# Sequence changes in a minibinder against a PfkB domain protein

The target is a carbohydrate kinase PfkB domain-containing protein from Chloroflexota.

Target sequence: MVTSPDFLAIGHVTKDLLSGGGYVVGGTATYAALTAHGLGLSVAVLTSAPPDLDLSHLMRGIDLHVVPSPVATTFENIYEGQRRYQFVHSTASPLRASYLPPAWRQASVVLLGPLVDELGLDWLGAFPAALVGVTPQGWMRQWNSNGRVMSKPWLDAERILSSVDVLVFSEEDVGGDQTLIQRYTEMARIAVVTRGRAGARVFWEGSARDFPAFRAREVDPTGAGDVFAAAFLVRLKETGVLYQAATFANCTASFAIEGSGTASIPSRQQVEERLRCGELYE

Starting binder sequence: MKIKLVSYKEFKKYEDWEIVAVGPSYKNDEKKVYLLVVNEEKEEFRVIEMDEEEYEEFKKKYPDRSLYNEELLEKYSDFFGEIYELI

In silico complex, binder last:
Amino acid sequence: MVTSPDFLAIGHVTKDLLSGGGYVVGGTATYAALTAHGLGLSVAVLTSAPPDLDLSHLMRGIDLHVVPSPVATTFENIYEGQRRYQFVHSTASPLRASYLPPAWRQASVVLLGPLVDELGLDWLGAFPAALVGVTPQGWMRQWNSNGRVMSKPWLDAERILSSVDVLVFSEEDVGGDQTLIQRYTEMARIAVVTRGRAGARVFWEGSARDFPAFRAREVDPTGAGDVFAAAFLVRLKETGVLYQAATFANCTASFAIEGSGTASIPSRQQVEERLRCGELYE
Amino acid sequence: MKIKLVSYKEFKKYEDWEIVAVGPSYKNDEKKVYLLVVNEEKEEFRVIEMDEEEYEEFKKKYPDRSLYNEELLEKYSDFFGEIYELI
């Protein structure tokens, strides 16, 4: 019997290639689902991937609907000094709203987290009773014939943001472009711009407020924004209070960066302890 | 559209049906593979459940069958939520 989840993540899981060979499983849906699961929620993921990408160990306890795909979305990041060059090697099949199990339409919290334009406008209005958040990276990417990823304007930003409750993105997602930041944050009901050690800025009803990051030993910043987004939505749904959601999300994300990949995604108990006892950056 | 879950042991009954796709399932944290086939004339689907050994056998026995038909997948996309309930 299929039940409605507390938290539903929608988007590709990825193969993130390692410089020494092999890969880790990543993607917004992966980080967000593991975060919500660590916080004690019932979690579902709608994604697409081939049978050869085994998710059973990483996603234990999470309800997975994996739409058939001949390949997994596969990324490679190459660092030259402080510059990152991202390459996409393959993209998994698109995700359509019609793939959704009927019971999942009743999810309490939904994150739309595309990575390679896999979510179209058919997702708008699919969850009339949920708190709906988006992380927009997959709508702002393009790539050349060699797979090198570059940014592009988010063409459907106004249409999408008028249909959802929360936008979460980083300054890096728009290359630090303050005009784009202003534009997208003005379109959203609630927007959060994450800024690493500078914390997060929350935009609501024409106002903006800064929330400091928690001090943490950074090992791997990958997925920190996705962890932030999931935790923010969870706490916003629980409390209805933006500042509690922002502080909780900063705290949750501070754990995730202390280990490689998904290894340090915290439990709710760990997050609550750091909320009480942790140190903030200035 | 009539949709039924069957074991791979019954696949010979459906050898002539069109393959829509192959995908994984993770019911109860156990990975399996399913093959979705359709008979458009009868308006019926079968979801053929396989373990990894059966999937490898299937690939060896039917090496020329395409395992992904994008047109059929899109055409019947409205049923994928219902198919999930079977797998």

All structures and effects on binding described here are computed, and none has been measured.

## 1. G23R and D29I

Binder Gly23, in strand 2, lightly contacts target Pro51 and Pro68, while the binder's loop residue Asp29 rests against target Arg60 and hydrogen-bonds to the Gly61 backbone. The variant scores far below the starting sequence, which remains the parent sequence. No reliable complex is predicted. Arginine may crowd the strand, and isoleucine cannot form a side-chain hydrogen bond, but their effects are not separated.

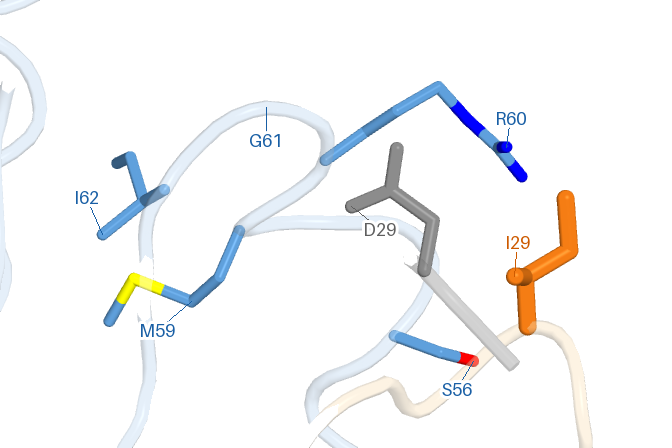
D29I overlaid on the parent's pose near target Arg60 and Gly61, with the old side chain gray, the new one orange and target residues blue. Here and below, any dashes link polar atoms that lie close in one sampled model; the description keeps to bonds found in a majority of the models.

## 2. G23E, Y26E and Y68V

Gly23 changes along with two binder tyrosines. Tyr26 lies against target Leu55, Ser56, Leu64 and Val66 and hydrogen-bonds to the Leu53 and Leu55 backbones; Tyr68 covers target Pro68, Ser69 and Pro70. Predicted affinity is far lower, and the variant is dropped. The binder cannot be placed with confidence, plausibly because it loses aromatic surface and brings charge to a nonpolar patch.

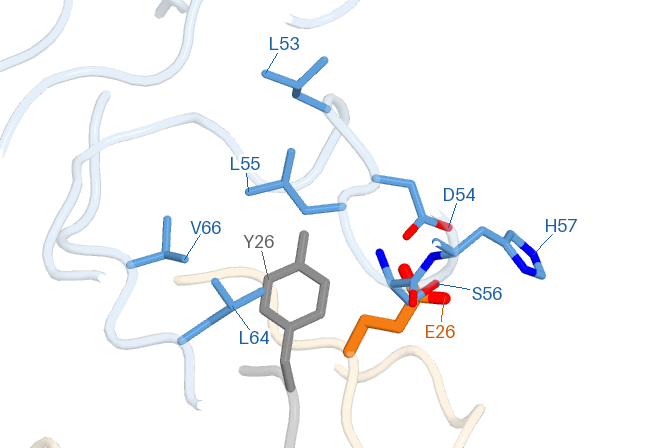
Y26E overlaid on the parent's pose beside target Leu55, Ser56, Leu64 and Val66.

## 3. Y34W, L73S and Y84T

Binder Tyr34 grazes target Val66 and Pro68, and binder Leu73 grazes Pro68 and Tyr99. Tyr84, in binder helix 3, contacts target Val2, His65, Pro101 and Trp104. The variant scores about level with the parent sequence, which is kept. Trp34 meets target Pro68, Ser73 makes no lasting contact, and Thr84 retains His65 and Pro101. Gains and losses may offset each other.

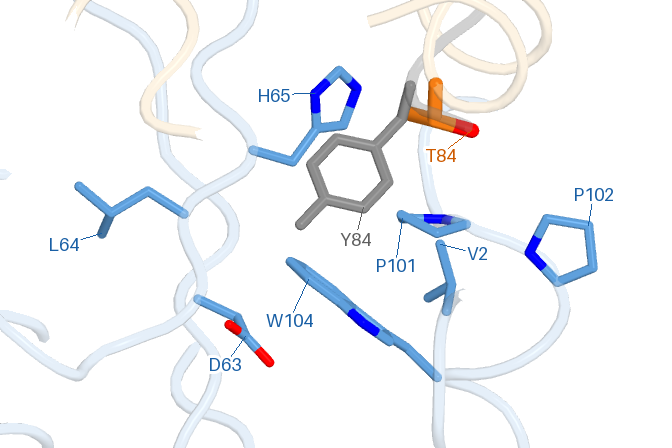
Y84T with target Val2, His65, Pro101 and Trp104.

## 4. D29E, D78K and Y84F

Binder Asp29 contacts target Arg60 and Gly61, Asp78 brushes target Ser98, and Tyr84 sits by target His65 and Pro101. Predicted affinity is essentially unchanged, so the parent sequence stays. Glu29 keeps the Gly61 hydrogen bond, and Lys78 remains peripheral. Phe84 now contacts target His65, Val66, Val67 and Tyr99, apparently trading one nonpolar surface for another.

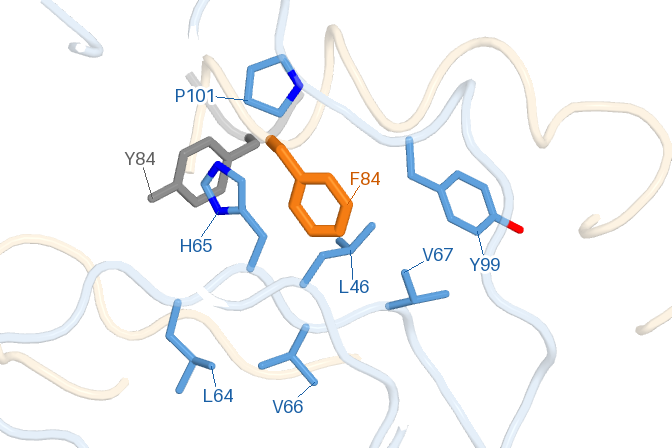
Y84F with target His65, Val66, Val67 and Tyr99.

## 5. V22W, D29M and S77R

Binder Val22 rests on target Pro51, Asp29 bonds to target Gly61, and Ser77 hydrogen-bonds to target Ser98 while touching Tyr99. This variant scores far below the parent sequence and is discarded. It has no dependable binding geometry. All three new side chains are larger, so crowding is a possible cause.

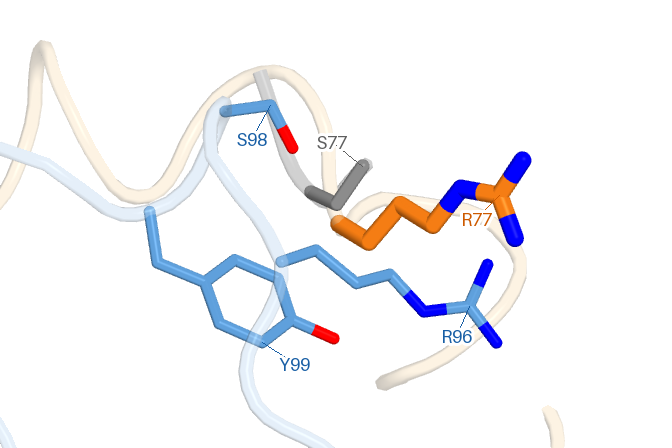
S77R with target Arg96, Ser98 and Tyr99.

## 6. S77G and Y84F

Both changes lie in binder helix 3, where Ser77 contacts target Ser98 and Tyr99, and Tyr84 contacts target Val2, His65, Pro101 and Trp104. Predicted affinity is higher, and the variant becomes the parent sequence.

Gly77 only skims target Tyr99, while Phe84 settles against target Leu46, His65, Val66, Val67 and Pro101. Binder Tyr34 gains a hydrogen bond to the target Val66 backbone, and binder Asp78 now bonds to Ser98. Removing the serine side chain and the tyrosine hydroxyl may let the helix seat its ring on a more hydrophobic surface. Y84F brings no net gain in variant 4, so the benefit may depend on Gly77 or on the pair.

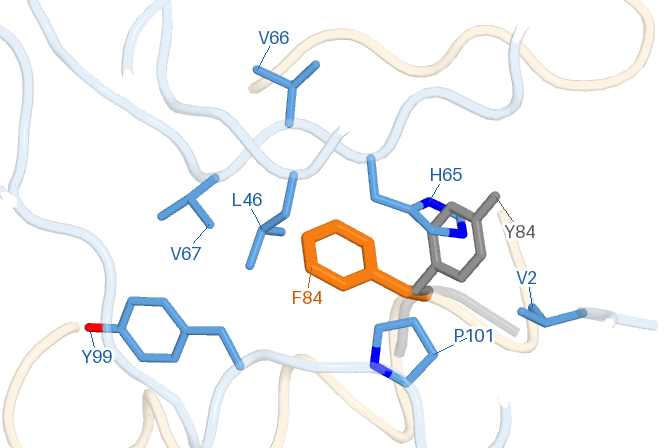
Y84F with target Leu46, His65, Val66, Val67 and Pro101.

## 7. A21Y, Y26H and Y68N

Binder Ala21 touches target Pro68, and Tyr26 occupies the target's Leu55, Leu64 and Val66 patch. Binder Tyr68 covers target Pro68 to Pro70 and hydrogen-bonds to Ser93. The score falls far below that of the parent sequence, which is retained. No trustworthy pose emerges. As in variant 2, losing both tyrosines is a likely cause, though a ring at position 21 may also clash.

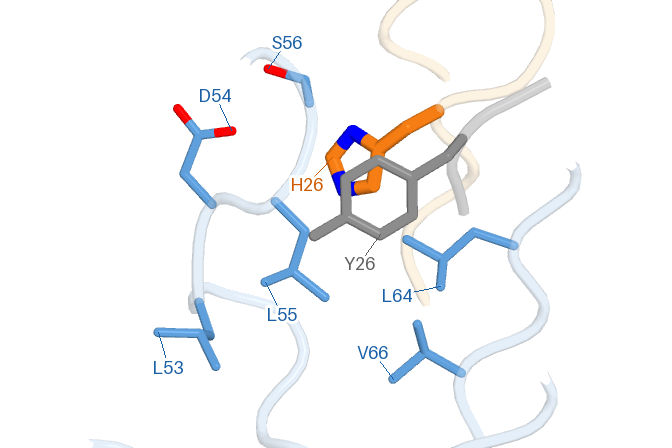
Y26H with target Leu53, Leu55, Leu64 and Val66.

## 8. D29N and I48V

Binder Asp29 contacts target Arg60 and Gly61, whereas Ile48, in binder strand 4, has no persistent target contact. The variant scores about the same and is not adopted. Asn29 keeps the Gly61 hydrogen bond without leaning on Arg60, and Val48 stays out of the interface. A negative charge at position 29 therefore seems dispensable.

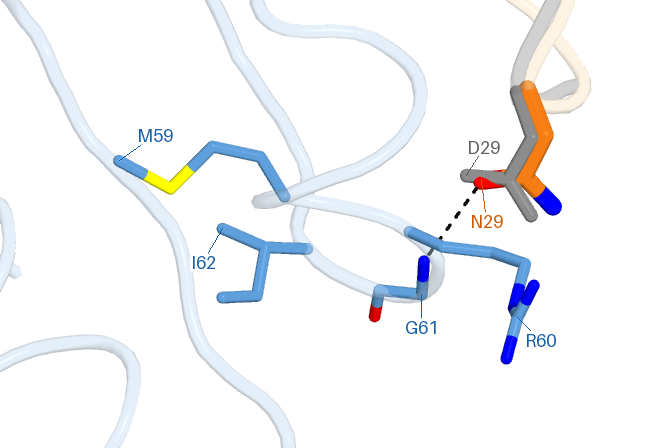
D29N with target Arg60 and Gly61.

## 9. Y55W, F84W and E85I

Binder Tyr55 touches target Pro51, Phe84 fills the site around target Leu46 and Val67, and Glu85 touches target Val2. Predicted affinity is much lower, and the parent sequence stands.

Trp55 adds a hydrogen bond to target Asp52, and Ile85 loses contact. Trp84 bonds to the target Leu64 backbone but leaves Leu46, Val66 and Val67 for Val2 and Trp104. The pose shifts, and binder Tyr34 and Tyr68 lose hydrogen bonds. The indole may be too large to sit where phenylalanine does.

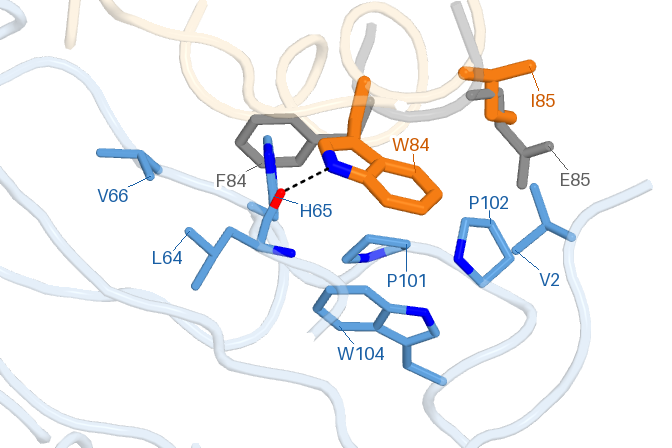
F84W and E85I with target Val2, Leu64, His65, Pro101 and Trp104.

## 10. Y34E, F80Y and F84L

Three binder aromatics change: Tyr34 contacts target Val66 and Pro68, Phe80 contacts target Pro68 and Tyr99, and Phe84 reaches target Leu46 and Val67. The variant scores far below the parent sequence and is set aside. Glu34 disengages, Tyr80 exchanges target Tyr99 for Val67, and Leu84 keeps only target His65 and Pro101. Reduced nonpolar packing and the lost hydrogen bond to Val66 probably both contribute.

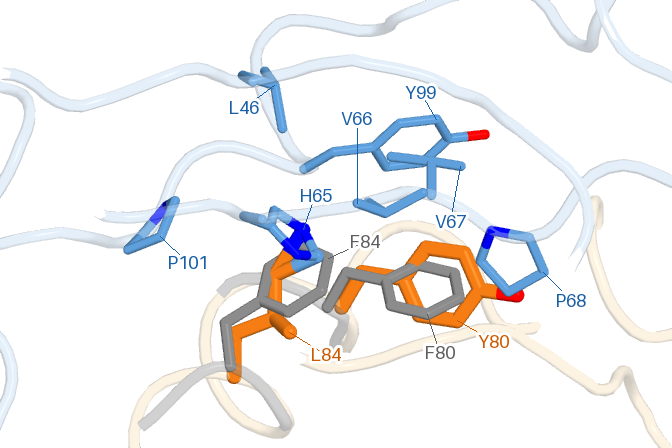
F84L and F80Y with target His65, Val67, Pro68, Tyr99 and Pro101.

## 11. A21V, Y68I and G77T

Binder Ala21 and Tyr68 both touch target Pro68, with Tyr68 also bonding to Ser93, and binder Gly77 skims target Tyr99. Predicted affinity is far lower, so these changes are not kept.

Val21 and Ile68 preserve the local packing, though the Ser93 bond disappears, and Thr77 bonds to target Ser98. Elsewhere, binder Val22 and Val33 lose target Pro51, and binder Pro24 loses Pro50. The β-branched replacements may lever the binder's sheet away from that loop.

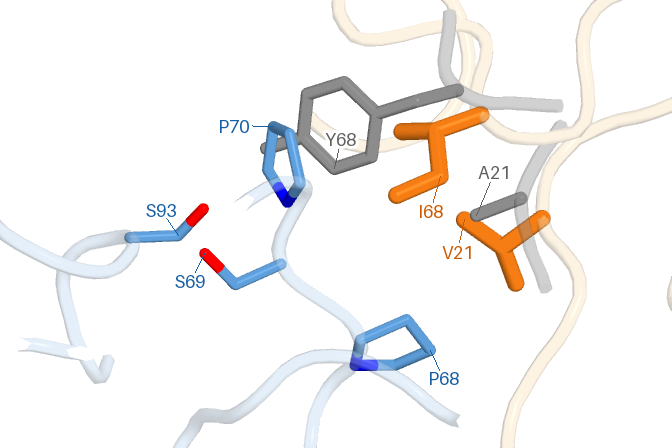
Y68I and A21V with target Pro68, Ser69, Pro70 and Ser93.

## 12. D29E, E52R and I87T

Binder Asp29 contacts target Arg60 and Gly61, Glu52 lies near the similarly charged target Asp54, and terminal Ile87 grazes target His65. The variant scores far below the parent sequence and is rejected.

Glu29 keeps the Gly61 bond and forms a salt bridge with Arg60, Arg52 makes only faint contact, and Thr87 makes none that persists. Binder Lys31 gains a salt bridge to Asp54 but loses its hydrogen bond to target Pro51, and binder Phe84 loses target Leu46. These mixed contacts do not explain so large a drop.

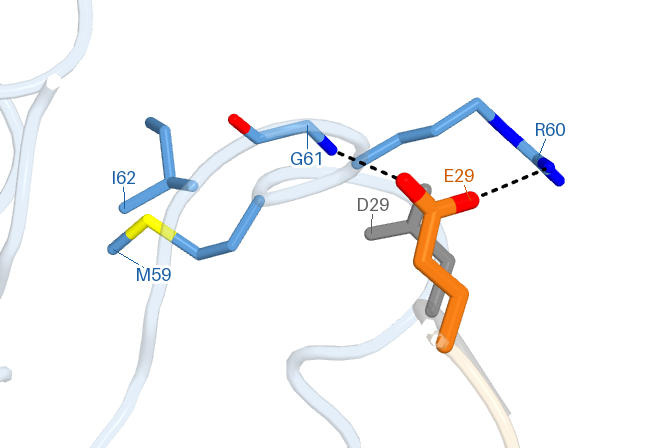
D29E with target Arg60 and Gly61.

## 13. D29M and I87K

The changes replace binder Asp29, bonded to target Gly61, and binder Ile87, beside target His65. Predicted affinity is much lower, leaving the parent sequence in place. Met29 touches target Arg60 but loses the Gly61 bond, and Lys87 has no stable contact. Binder Tyr34 loses its bond to target Val66, and Phe84 loses target Leu46. The missing polar group at position 29 may matter, but the similar result in variant 12 also points to Ile87.

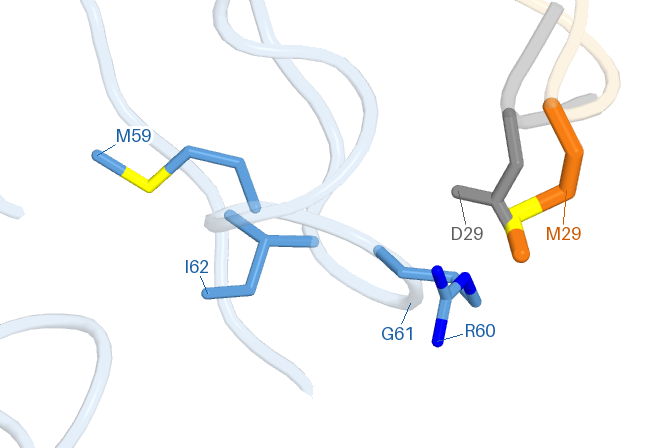
D29M with target Arg60 and Gly61.

## 14. A21D, K31L and E85D

Binder Ala21 touches target Pro68, Lys31 hydrogen-bonds to the target Pro51 backbone beside Asp54, and Glu85 touches target Val2. Scoring far below the parent sequence, the variant is dropped. Its placement on the target is uncertain. A carboxylate against proline and the loss of a positive charge near an acidic loop are both plausible penalties.

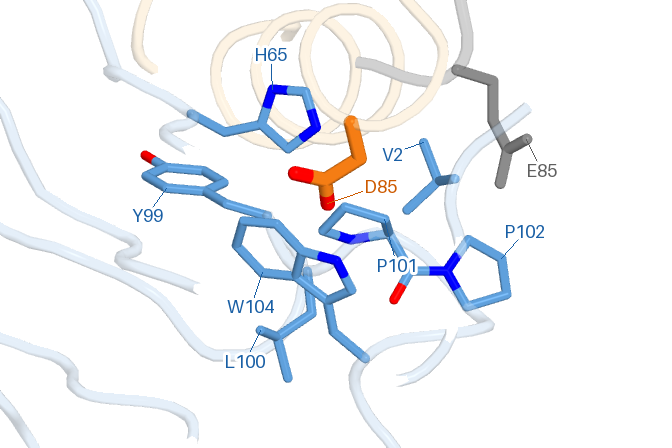
E85D overlaid on the parent's pose near target Val2, Pro101 and Pro102.

## 15. P24A, F45M and E85S

Pro24, in binder strand 2, contacts target Pro50, Pro51 and Val66. Binder Phe45 has no lasting target contact, and Glu85 touches target Val2. The variant scores above the parent sequence and replaces it.

Ala24 forms a backbone-to-backbone hydrogen bond with target Val66, as binder Tyr26 now does with Leu64. Binder Ser25 bonds to target His65, and the binder Asn28 backbone to target Asp63. Met45 stays out of contact, and Ser85 grazes target Pro101 and Pro102. Alanine supplies the backbone NH that proline lacks, which probably lets the two proteins pair strands and outweighs lost contacts with target Leu53 and Arg60. P24A is not tested alone, however.

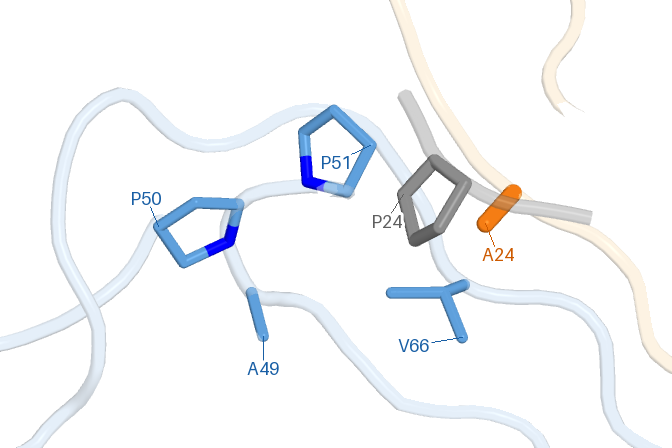
P24A with target Pro50, Pro51 and Val66.

## 16. K27N, D29N and V33Y

Binder Lys27 lightly contacts target Met1 and Asp63, Asp29 bonds to target Gly61, and Val33 brushes target Pro51. Predicted affinity is about equal, and the parent sequence is kept. Asn27 remains marginal and Asn29 preserves the bond. Tyr33 lies on Pro51 while binder Tyr55 moves off it, so one contact may simply replace another.

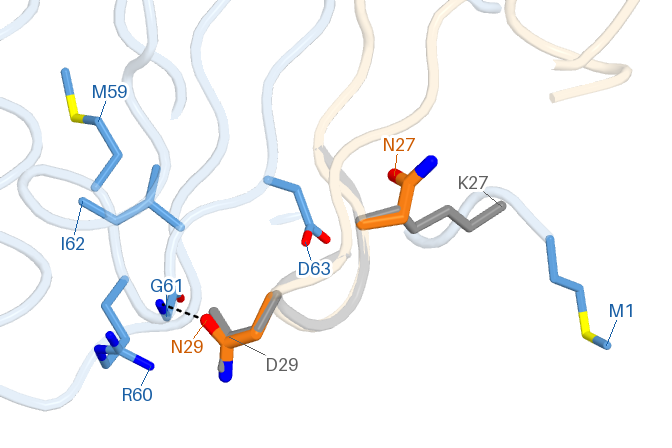
D29N and K27N with target Met1, Gly61 and Asp63.

## Final design and what the predictions favor

Variant 15 is the best design and scores far above the starting sequence, with a confidently predicted interface. It carries P24A, F45M, S77G, Y84F and E85S.

Final binder sequence: MKIKLVSYKEFKKYEDWEIVAVGASYKNDEKKVYLLVVNEEKEEMRVIEMDEEEYEEFKKKYPDRSLYNEELLEKYGDFFGEIFSLI

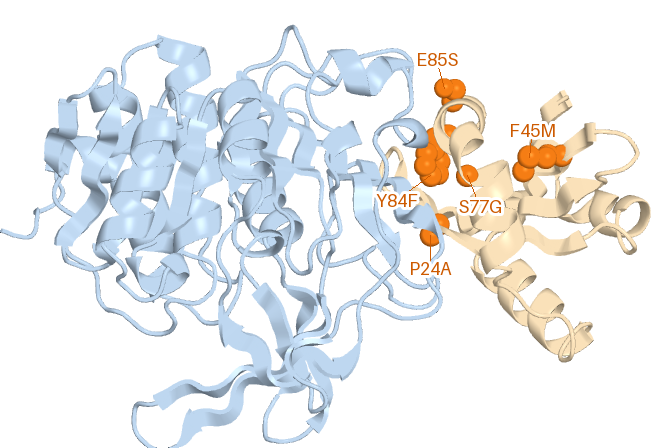
The final complex, with the target pale blue, the binder pale orange and side chains that differ from the start as orange spheres.

The predictions favor a binder strand that pairs with the target strand at Leu64 and Val66, with a free backbone NH at binder position 24 and small residues at 21 and 23. Binder aromatics surround this pairing: Tyr26 on target Leu55, Leu64 and Val66; Tyr34, Tyr68 and Phe80 around target Pro68; and Phe84, favored together with Gly77, against target His65, Val67 and Pro101.

At the edge, binder position 29 suits a polar residue that keeps the bond to target Gly61, such as aspartate or asparagine. In the final model, binder Lys31, Lys59 and Glu74 form salt bridges with target Asp54, Asp52 and Arg96, respectively, although added salt bridges do not ensure a higher score.

The predictions disfavor variants that enlarge binder positions 21 to 23, replace Tyr26, Tyr68, Lys31 or Ile87, make position 29 nonpolar, or place arginine or threonine at 77 or tryptophan or leucine at 84. Because every variant combines changes, these preferences at single positions remain inferences.